Substitutions in a minibinder designed against NarL

The target is NarL, a two-component response regulator from a gammaproteobacterium. The site is a largely helical surface with nonpolar side chains, bordered by loops and charged residues. Structures and outcomes here come from calculated models of the interface, not from measurements of binding.

Target sequence: MNDHQAPYSVIVIDDHPLFRRGAVQLFELDNSFKLIGDADGGEDGIELIRQLDPDLVLLDLNMKGMDGIAVLKKLNTIEHNSIIIMLTVSNSEDDIVAALRCGADGYLLKDMEPEEILIKLRRAIGGQTVLEEGISSRLANMLRNDTPAPPVNQVDFTVRENQIVALIAEGKSNKLIARELGISDGTVKVHVKNILRKLNLSSRLEIAVWAFENDYANSGQDQT

Starting binder: PPRHQVNLAFRVLVAGYARAEPPRSPAARAHQIRNLERIVERARGYDPELVEIAEALIERLRQ

Structure prediction before any mutation:
Amino acid sequence: MNDHQAPYSVIVIDDHPLFRRGAVQLFELDNSFKLIGDADGGEDGIELIRQLDPDLVLLDLNMKGMDGIAVLKKLNTIEHNSIIIMLTVSNSEDDIVAALRCGADGYLLKDMEPEEILIKLRRAIGGQTVLEEGISSRLANMLRNDTPAPPVNQVDFTVRENQIVALIAEGKSNKLIARELGISDGTVKVHVKNILRKLNLSSRLEIAVWAFENDYANSGQDQT
Amino acid sequence: PPRHQVNLAFRVLVAGYARAEPPRSPAARAHQIRNLERIVERARGYDPELVEIAEALIERLRQ
């Protein structure tokens, strides 16, 4: 559901000129989207995100200089509200998992039919995960594996850390967490780093999985 | 966005439960069912595929 009067804004970050031109054609097929910019590199792409605040970013993985993983990591350090979908030729499961652990919201292959890409992008805007079959299982296995998170009764969280874990499980950004707790965004980032260390985890995604499994999710959550 | 990351976390958790052997302990089964029910509540209305998978898994765990 939305007002349907304004299209979702999109930018494309990809160092292949032919693909960027193809993106214009892709979004002409569907009035739900409007391509509002493109960049041929990661640093310019990040600047466009800051300037344009797009709803959706299509991000290539393999680019000269700053690649897609580096872009994702940099985006974790700035304020943005964009849905980040990898759109790339790489079907490597390691690449897919790395992108998701670094904050990508979905992962699509460039060899998909244009209509299928658009269907999946509409799903992503609606909040659905867009992943290749089997990747959720692979990620679940990797997260369960060689270095399990400690049991909840062995974790010594401060009061602040408990609050932040719960808010991460609710899907709140660092900015919203900071606002709700009356602290700075930088302070939230420090607490998240400490939570990662205490749980022996390496990503915000892993905190969310752990928190939900250990009853940190609040009942009656806002669904939007 | 953090909301999409939570939905990804739900997908990961559900996939993990689906691949694992059901726990032998009734308390552990009840815990998994409770988590799946909370996921269904959170995802209803915007991720129907995930809801369908989670509900099927709940039924399997109750056997």
């Amino acid at each position: 559901m939305n007002d349907h009067q304004a299209p979702y804004s999109v930018i494309v970050i990809d160092d292949h000129p032919l693909f960027r031109r193809g993106a214009v054609q892709l979004f002409e097929l569907d009035n739900s989207f409007k391509l509002i910019g493109d960049a041929d590199g990661g640093e310019d792409g990040i600047e466009l995100i800051r300037q344009l605040d797009p709803d959706l970013v299509l991000l290539d993985l393999n680019m000269k200089g700053m690649d897609g993983i580096a872009v994702l990591k940099k985006l974790n350090t700035i304020e943005h509200n964009s849905i980040i979908i990898m759109l790339t030729v790489s079907n490597s499961e390691d690449d897919i998992v790395a992108a998701l652990r670094c904050g990508a919201d979905g992962y699509l292959l460039k060899d998909m039919e244009p209509e299928e890409i658009l269907i999946k992008l509409r799903r992503a805007i609606g909040g659905q995960t867009v992943l290749e079959e089997g990747i959720s299982s692979r990620l679940a296995n990797m997260l369960r594996n060689d270095t399990p998170a400690p049991p909840v009764n062995q974790v010594d969280f401060t009061v602040r850390e408990n609050q932040i874990v719960a808010l991460i499980a609710e899907g709140k950004s660092n900015k919203l967490i900071a606002r709700e707790l009356g602290i700075s965004d930088g302070t939230v980032k420090v607490h998240v780093k400490n939570i990662l260390r205490k749980l022996n985890l390496s990503s915000r995604l892993e905190i969310a999985v752990w928190a939900f499994e250990n009853d940190y999710a609040n009942s009656g959550q806002d669904q939007t | 966005p953090p909301r999409h990351q939570v939905n990804l976390a739900f997908r990961v958790l559900v996939a993990g439960y689906a691949r694992a052997e059901p726990p032998r302990s009734p308390a552990a089964r009840a815990h998994q069912i409770r988590n799946l029910e909370r996921i269904v509540e959170r995802a209803r209305g915007y991720d129907p595929e995930l809801v369908e998978i989670a509900e099927a898994l709940i039924e399997r765990l109750r056997q």

The 63-residue binder lays its first helix across the site, with its second helix alongside the target's Phe212. Each mutant is made from, and compared with, the best design so far, called the working design. All substitutions are in the binder.

Mutant 1. With isoleucine in place of Leu13 and arginine in place of Glu41, predicted affinity rises. Ile13, in the first helix, keeps leucine's contacts with the target's Phe212 and Glu213 and also reaches Val209. Arg41, in the second helix, has no stable partner, so a better nonpolar fit at position 13 is the likelier cause, though it is not isolated. Both substitutions enter the working design.

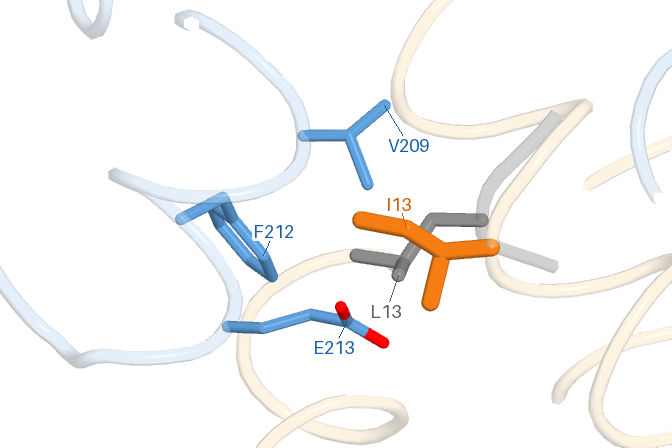
Isoleucine in place of Leu13 near Val209, Phe212 and Glu213, with the old side chain gray, the new one orange and target residues blue. The close-ups each come from a single predicted structure, whose polar contacts are dashed; the description keeps to bonds found in a majority of the models.

Mutant 2. Phenylalanine in place of Gln5, with lysine in place of Arg34, is strongly favored by the calculation. Gln5 only grazes the target, whereas the phenyl ring lies against the target's Gly171, Arg204, Leu205 and Ala208. Lys34 simply preserves a salt bridge to the target's Asp215, so burial of the ring probably supplies the gain. Both are carried forward.

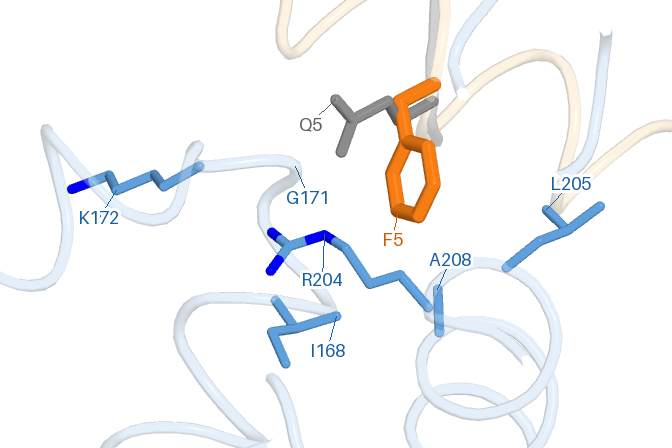
Phenylalanine in place of Gln5, with the target's Gly171, Arg204, Leu205 and Ala208.

Mutant 3. Alanine in place of Pro1 and isoleucine in place of Leu8 make predicted affinity fall sharply. The binder's tip loses its hold on the target's Ser82, Ile83 and Asp105. Ile8 still meets the target's Thr129 and Leu205 but trades nonpolar Leu100 for charged Asp105, a poorer partner for a hydrocarbon side chain. Either change could be responsible.

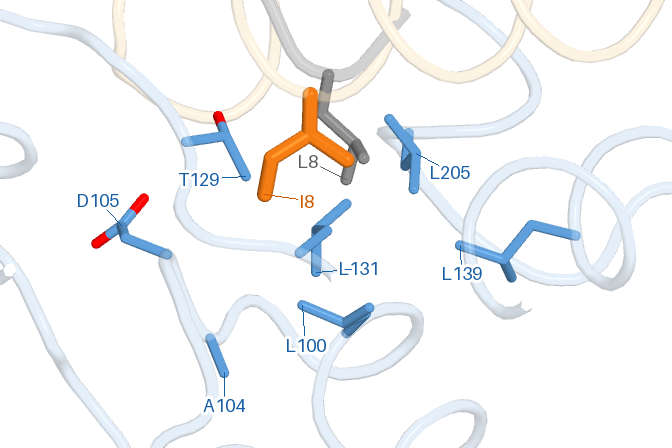
Isoleucine in place of Leu8, with the target's Leu100, Asp105, Thr129 and Leu205.

Mutant 4. Glutamine in place of Asn7, together with histidine in place of Arg19, is heavily disfavored by the calculation. Asn7 hydrogen bonds to the target's Thr129, including its backbone, and the longer glutamine does not. His19 removes a positive charge near the target's Arg144 but loses contact with Asn141. The lost interactions appear to outweigh any relief from repulsion.

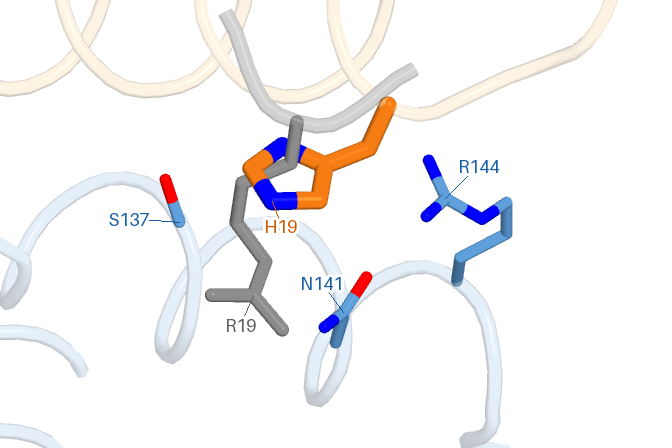
Histidine in place of Arg19, with the target's Ser137, Asn141 and Arg144.

Mutant 5. With tyrosine in place of Phe5 and lysine in place of Leu8, predicted affinity falls steeply. Tyr5 hydrogen bonds to the target backbone at Arg204 and Leu205, while Lys8 leaves the target's Leu100 and forms a salt bridge with Asp105. The binder shifts, and its Pro1 loses the target's Ser82 and Ile83. The new polar bonds seem to be poor compensation for disturbed packing.

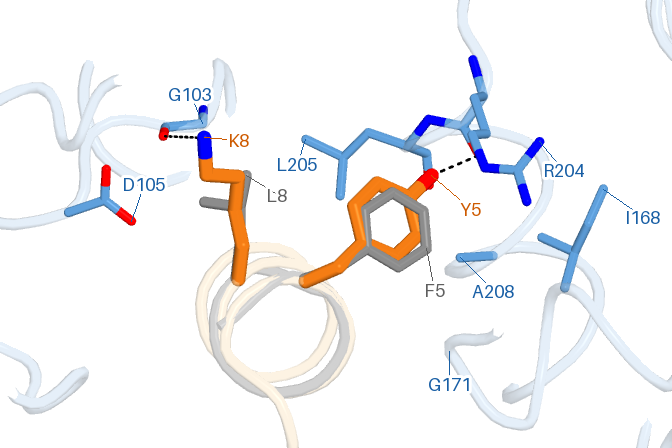
Tyrosine in place of Phe5 and lysine in place of Leu8 near the target's Asp105, Arg204 and Leu205, with the old binder laid onto the new pose.

Mutant 6. The calculation strongly disfavors leucine in place of Pro1 combined with serine in place of Phe5. Neither new residue keeps a lasting contact with the target. Serine is probably too small and polar to cover the patch the ring occupied, although the loss of proline's packing may also contribute.

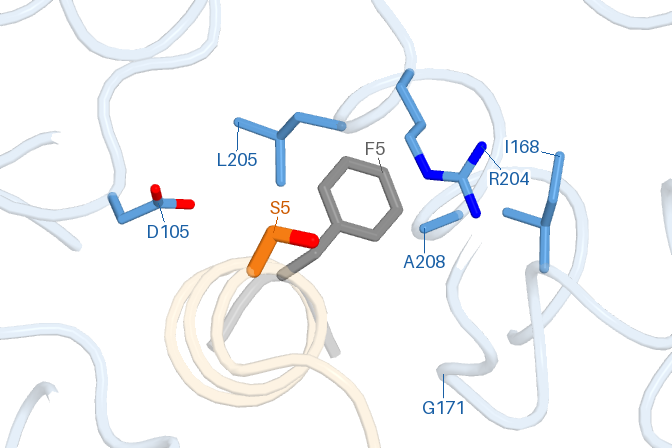
Serine in place of Phe5, with the target's Gly171, Arg204, Leu205 and Ala208.

Mutant 7. Asparagine in place of Arg11 and arginine in place of Val12 bring a large fall in predicted affinity. No reliable pose emerges, so only the old contacts offer clues. Arg11 hardly touches the target, but Val12 sits against its Leu139, Ala140 and Val209, where a long, charged side chain would probably fit badly.

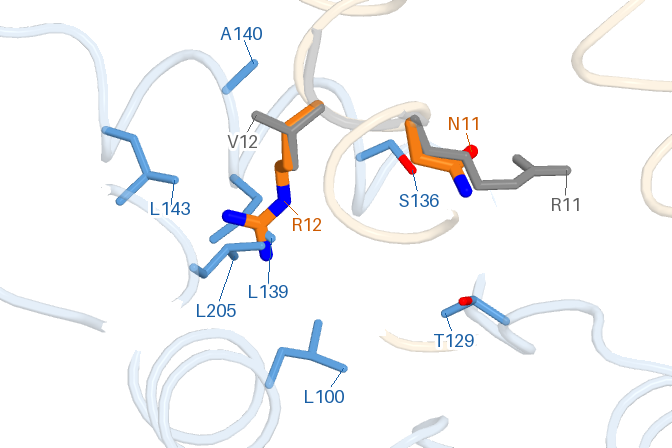
Arginine in place of Val12 and asparagine in place of Arg11, laid onto the earlier pose near the target's Thr129, Leu139 and Ala140.

Mutant 8. Isoleucine in place of Arg11, with tyrosine in place of Ala15, is favored by the calculation. Ile11 settles against the target's Thr129 and Ser136, which arginine only brushed. Tyr15 meets the target's Ser136 and Ser137 as alanine did, but offers a broader surface. Better coverage of these small polar residues may explain the gain, and the pair joins the working design.

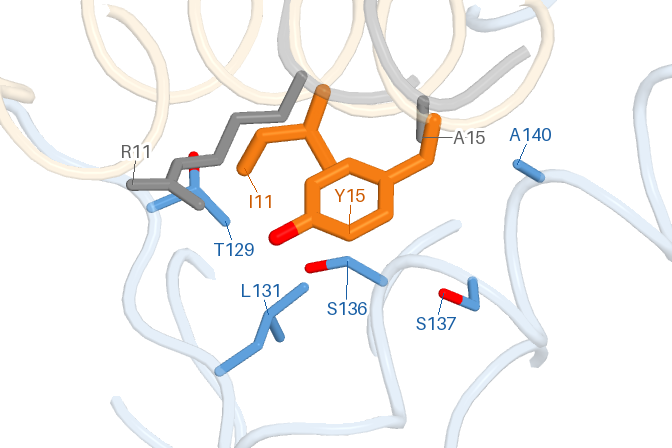
Tyrosine in place of Ala15 and isoleucine in place of Arg11, with the target's Thr129, Ser136 and Ser137.

Mutant 9. Isoleucine in place of Val12 and glutamate in place of Ala28 leave predicted affinity essentially unchanged. Ile12 retains valine's partners and adds the target's Leu205, while the binder's Ile11 loses the target's Thr129. Position 28 makes no steady contact in either form. The slightly larger branched residue appears tolerated, but the working design stays as it is.

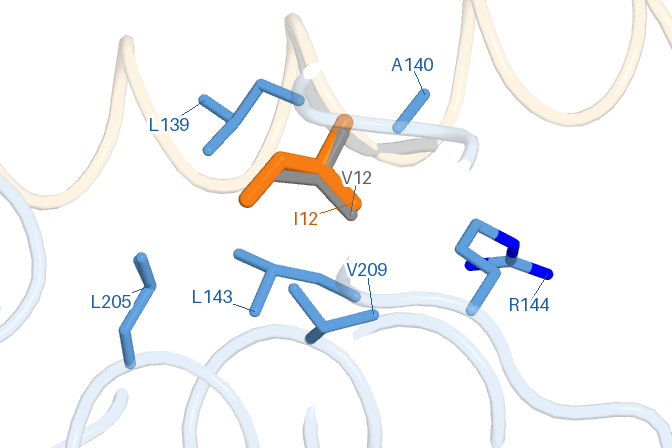
Isoleucine in place of Val12, with the target's Leu139, Leu143, Leu205 and Val209.

Mutant 10. With threonine in place of Arg3 and glycine in place of Ile13, predicted affinity falls markedly. The model cannot place this binder with confidence. Arg3 had rested on the target's Gly127, and Ile13 on its Val209, Phe212 and Glu213. Glycine removes that nonpolar side chain and tends to loosen helices, making it the more plausible cause.

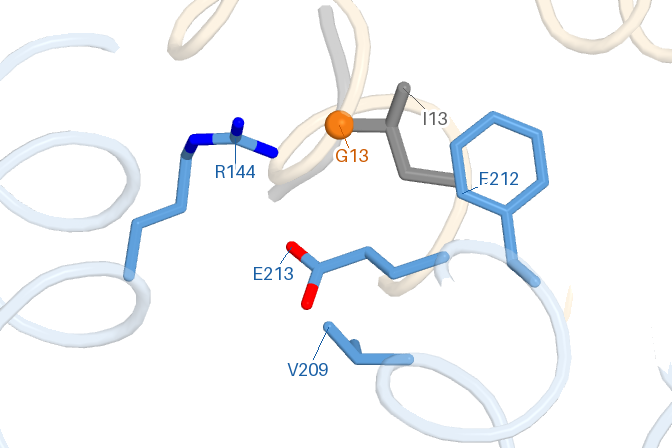
Glycine in place of Ile13, with the target's Val209, Phe212 and Glu213.

Mutant 11. Proline in place of Tyr15 and valine in place of Arg19 are strongly disfavored by the calculation. The pose is uncertain. Proline lacks the backbone hydrogen a helix needs and may distort the stretch facing the target's Ser136 and Ser137. Valine cannot reproduce arginine's hydrogen bond to the target's Asn141.

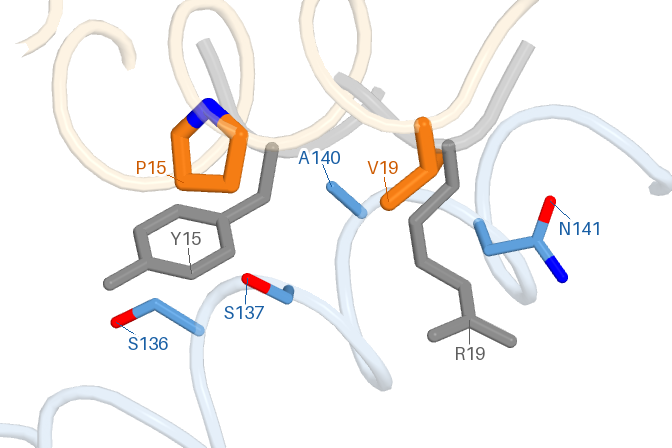
Proline in place of Tyr15 and valine in place of Arg19, with the target's Ser136, Ser137 and Asn141.

Mutant 12. Alanine in place of Pro2, with valine in place of Phe5, produces a steep fall in predicted affinity. Ala2 keeps contact with the target's Gly171 and adds Lys172. Val5, however, only skims the target's Leu205, leaving the rest of the ring's patch uncovered. This suggests that position 5 needs size as well as nonpolar character.

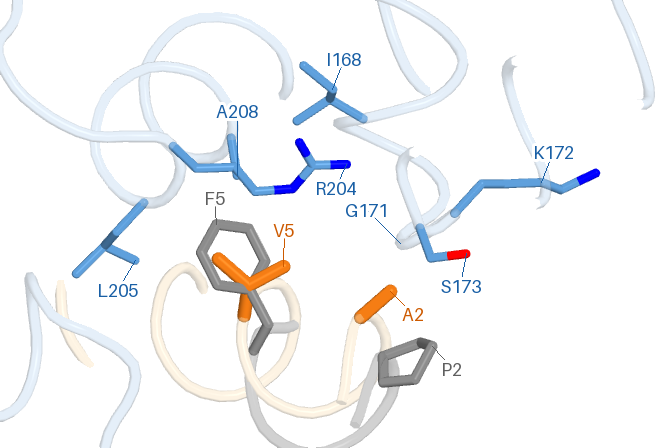
Valine in place of Phe5 and alanine in place of Pro2, with the target's Gly171, Lys172, Leu205 and Ala208.

Mutant 13. The calculation heavily disfavors phenylalanine in place of Asn35 paired with glycine in place of Arg38. No dependable pose results. Both original residues, in the second helix, lie against the target's Phe212, and Arg38 also bonds to its backbone and pairs with Asp215. Glycine gives up these interactions, and the new ring may crowd the site.

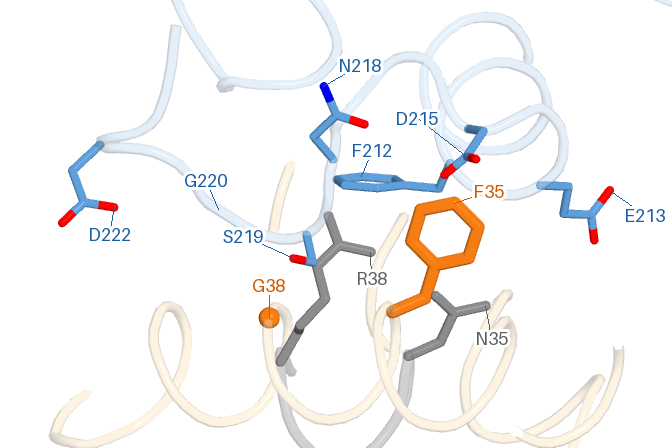
Phenylalanine in place of Asn35 and glycine in place of Arg38, with the target's Phe212 and Asp215.

Mutant 14. With glycine in place of Pro2 and aspartate in place of Asn7, predicted affinity falls a long way. The binder's placement is unresolved. Aspartate matches asparagine in size but is charged and cannot ordinarily donate a hydrogen bond, which may break the link to the target's Thr129 backbone. Glycine may also loosen the helix start beside the target's Gly171.

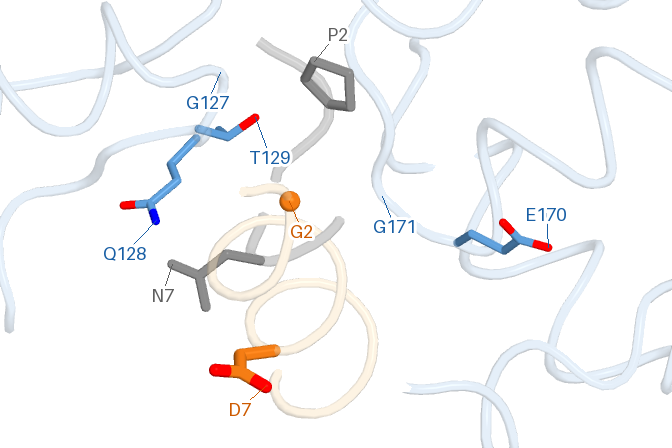
Aspartate in place of Asn7 and glycine in place of Pro2, with the target's Thr129 and Gly171.

Mutant 15. Leucine in place of Val12 and glutamine in place of Asn35 are sharply disfavored by the calculation. Leu12 stays among the target's nonpolar residues, while Gln35 exchanges packing against the target's Phe212 for a hydrogen bond to Asp215. The binder's Ile11, Tyr17 and Arg19 lose contacts with the target's Thr129, Glu213 and Ser137, respectively. Leucine's shape may nudge the helix, but the contacts do not clearly explain so large a loss.

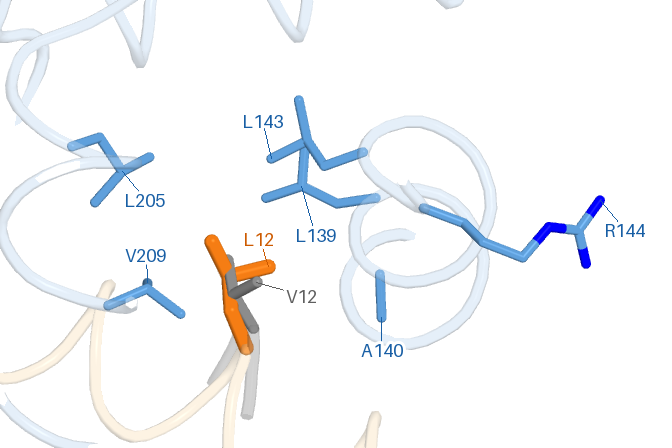
Leucine in place of Val12, with the target's Leu139, Ala140, Leu143, Leu205 and Val209.

The best design overall is mutant 8, which carries Phe5, Ile11, Ile13, Tyr15, Lys34 and Arg41. Its modelled interface is confident, and its predicted affinity is far above that of the starting binder.

Final binder: PPRHFVNLAFIVIVYGYARAEPPRSPAARAHQIKNLERIVRRARGYDPELVEIAEALIERLRQ

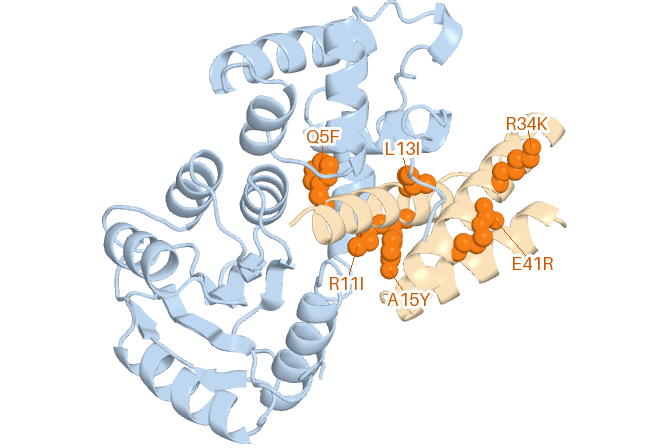
The final complex, with the target pale blue, the binder pale orange and side chains that differ from the start as orange spheres.

Because substitutions come in pairs, preferences at single positions are inferences. The predictions favor a mainly nonpolar face on the binder's first helix: phenylalanine at position 5 over the target's Leu205 and Ala208, leucine at 8, valine or isoleucine at 12 against Leu139 and Leu143, and isoleucine at 13 against Val209 and Phe212. Isoleucine at 11 and tyrosine at 15 suit the surface around the target's Ser136.

Around this face, the predictions favor keeping the binder's Pro1 against the target's Ile83, Asn7 bonded to Thr129, Arg19 bonded to Asn141, and Asn35 and Arg38 beside Phe212, with Arg38 paired to Asp215. They weigh against small side chains at position 5, charges at 8 or 12, glycine or proline within the contacting helices, and new polar bonds gained at the expense of packing.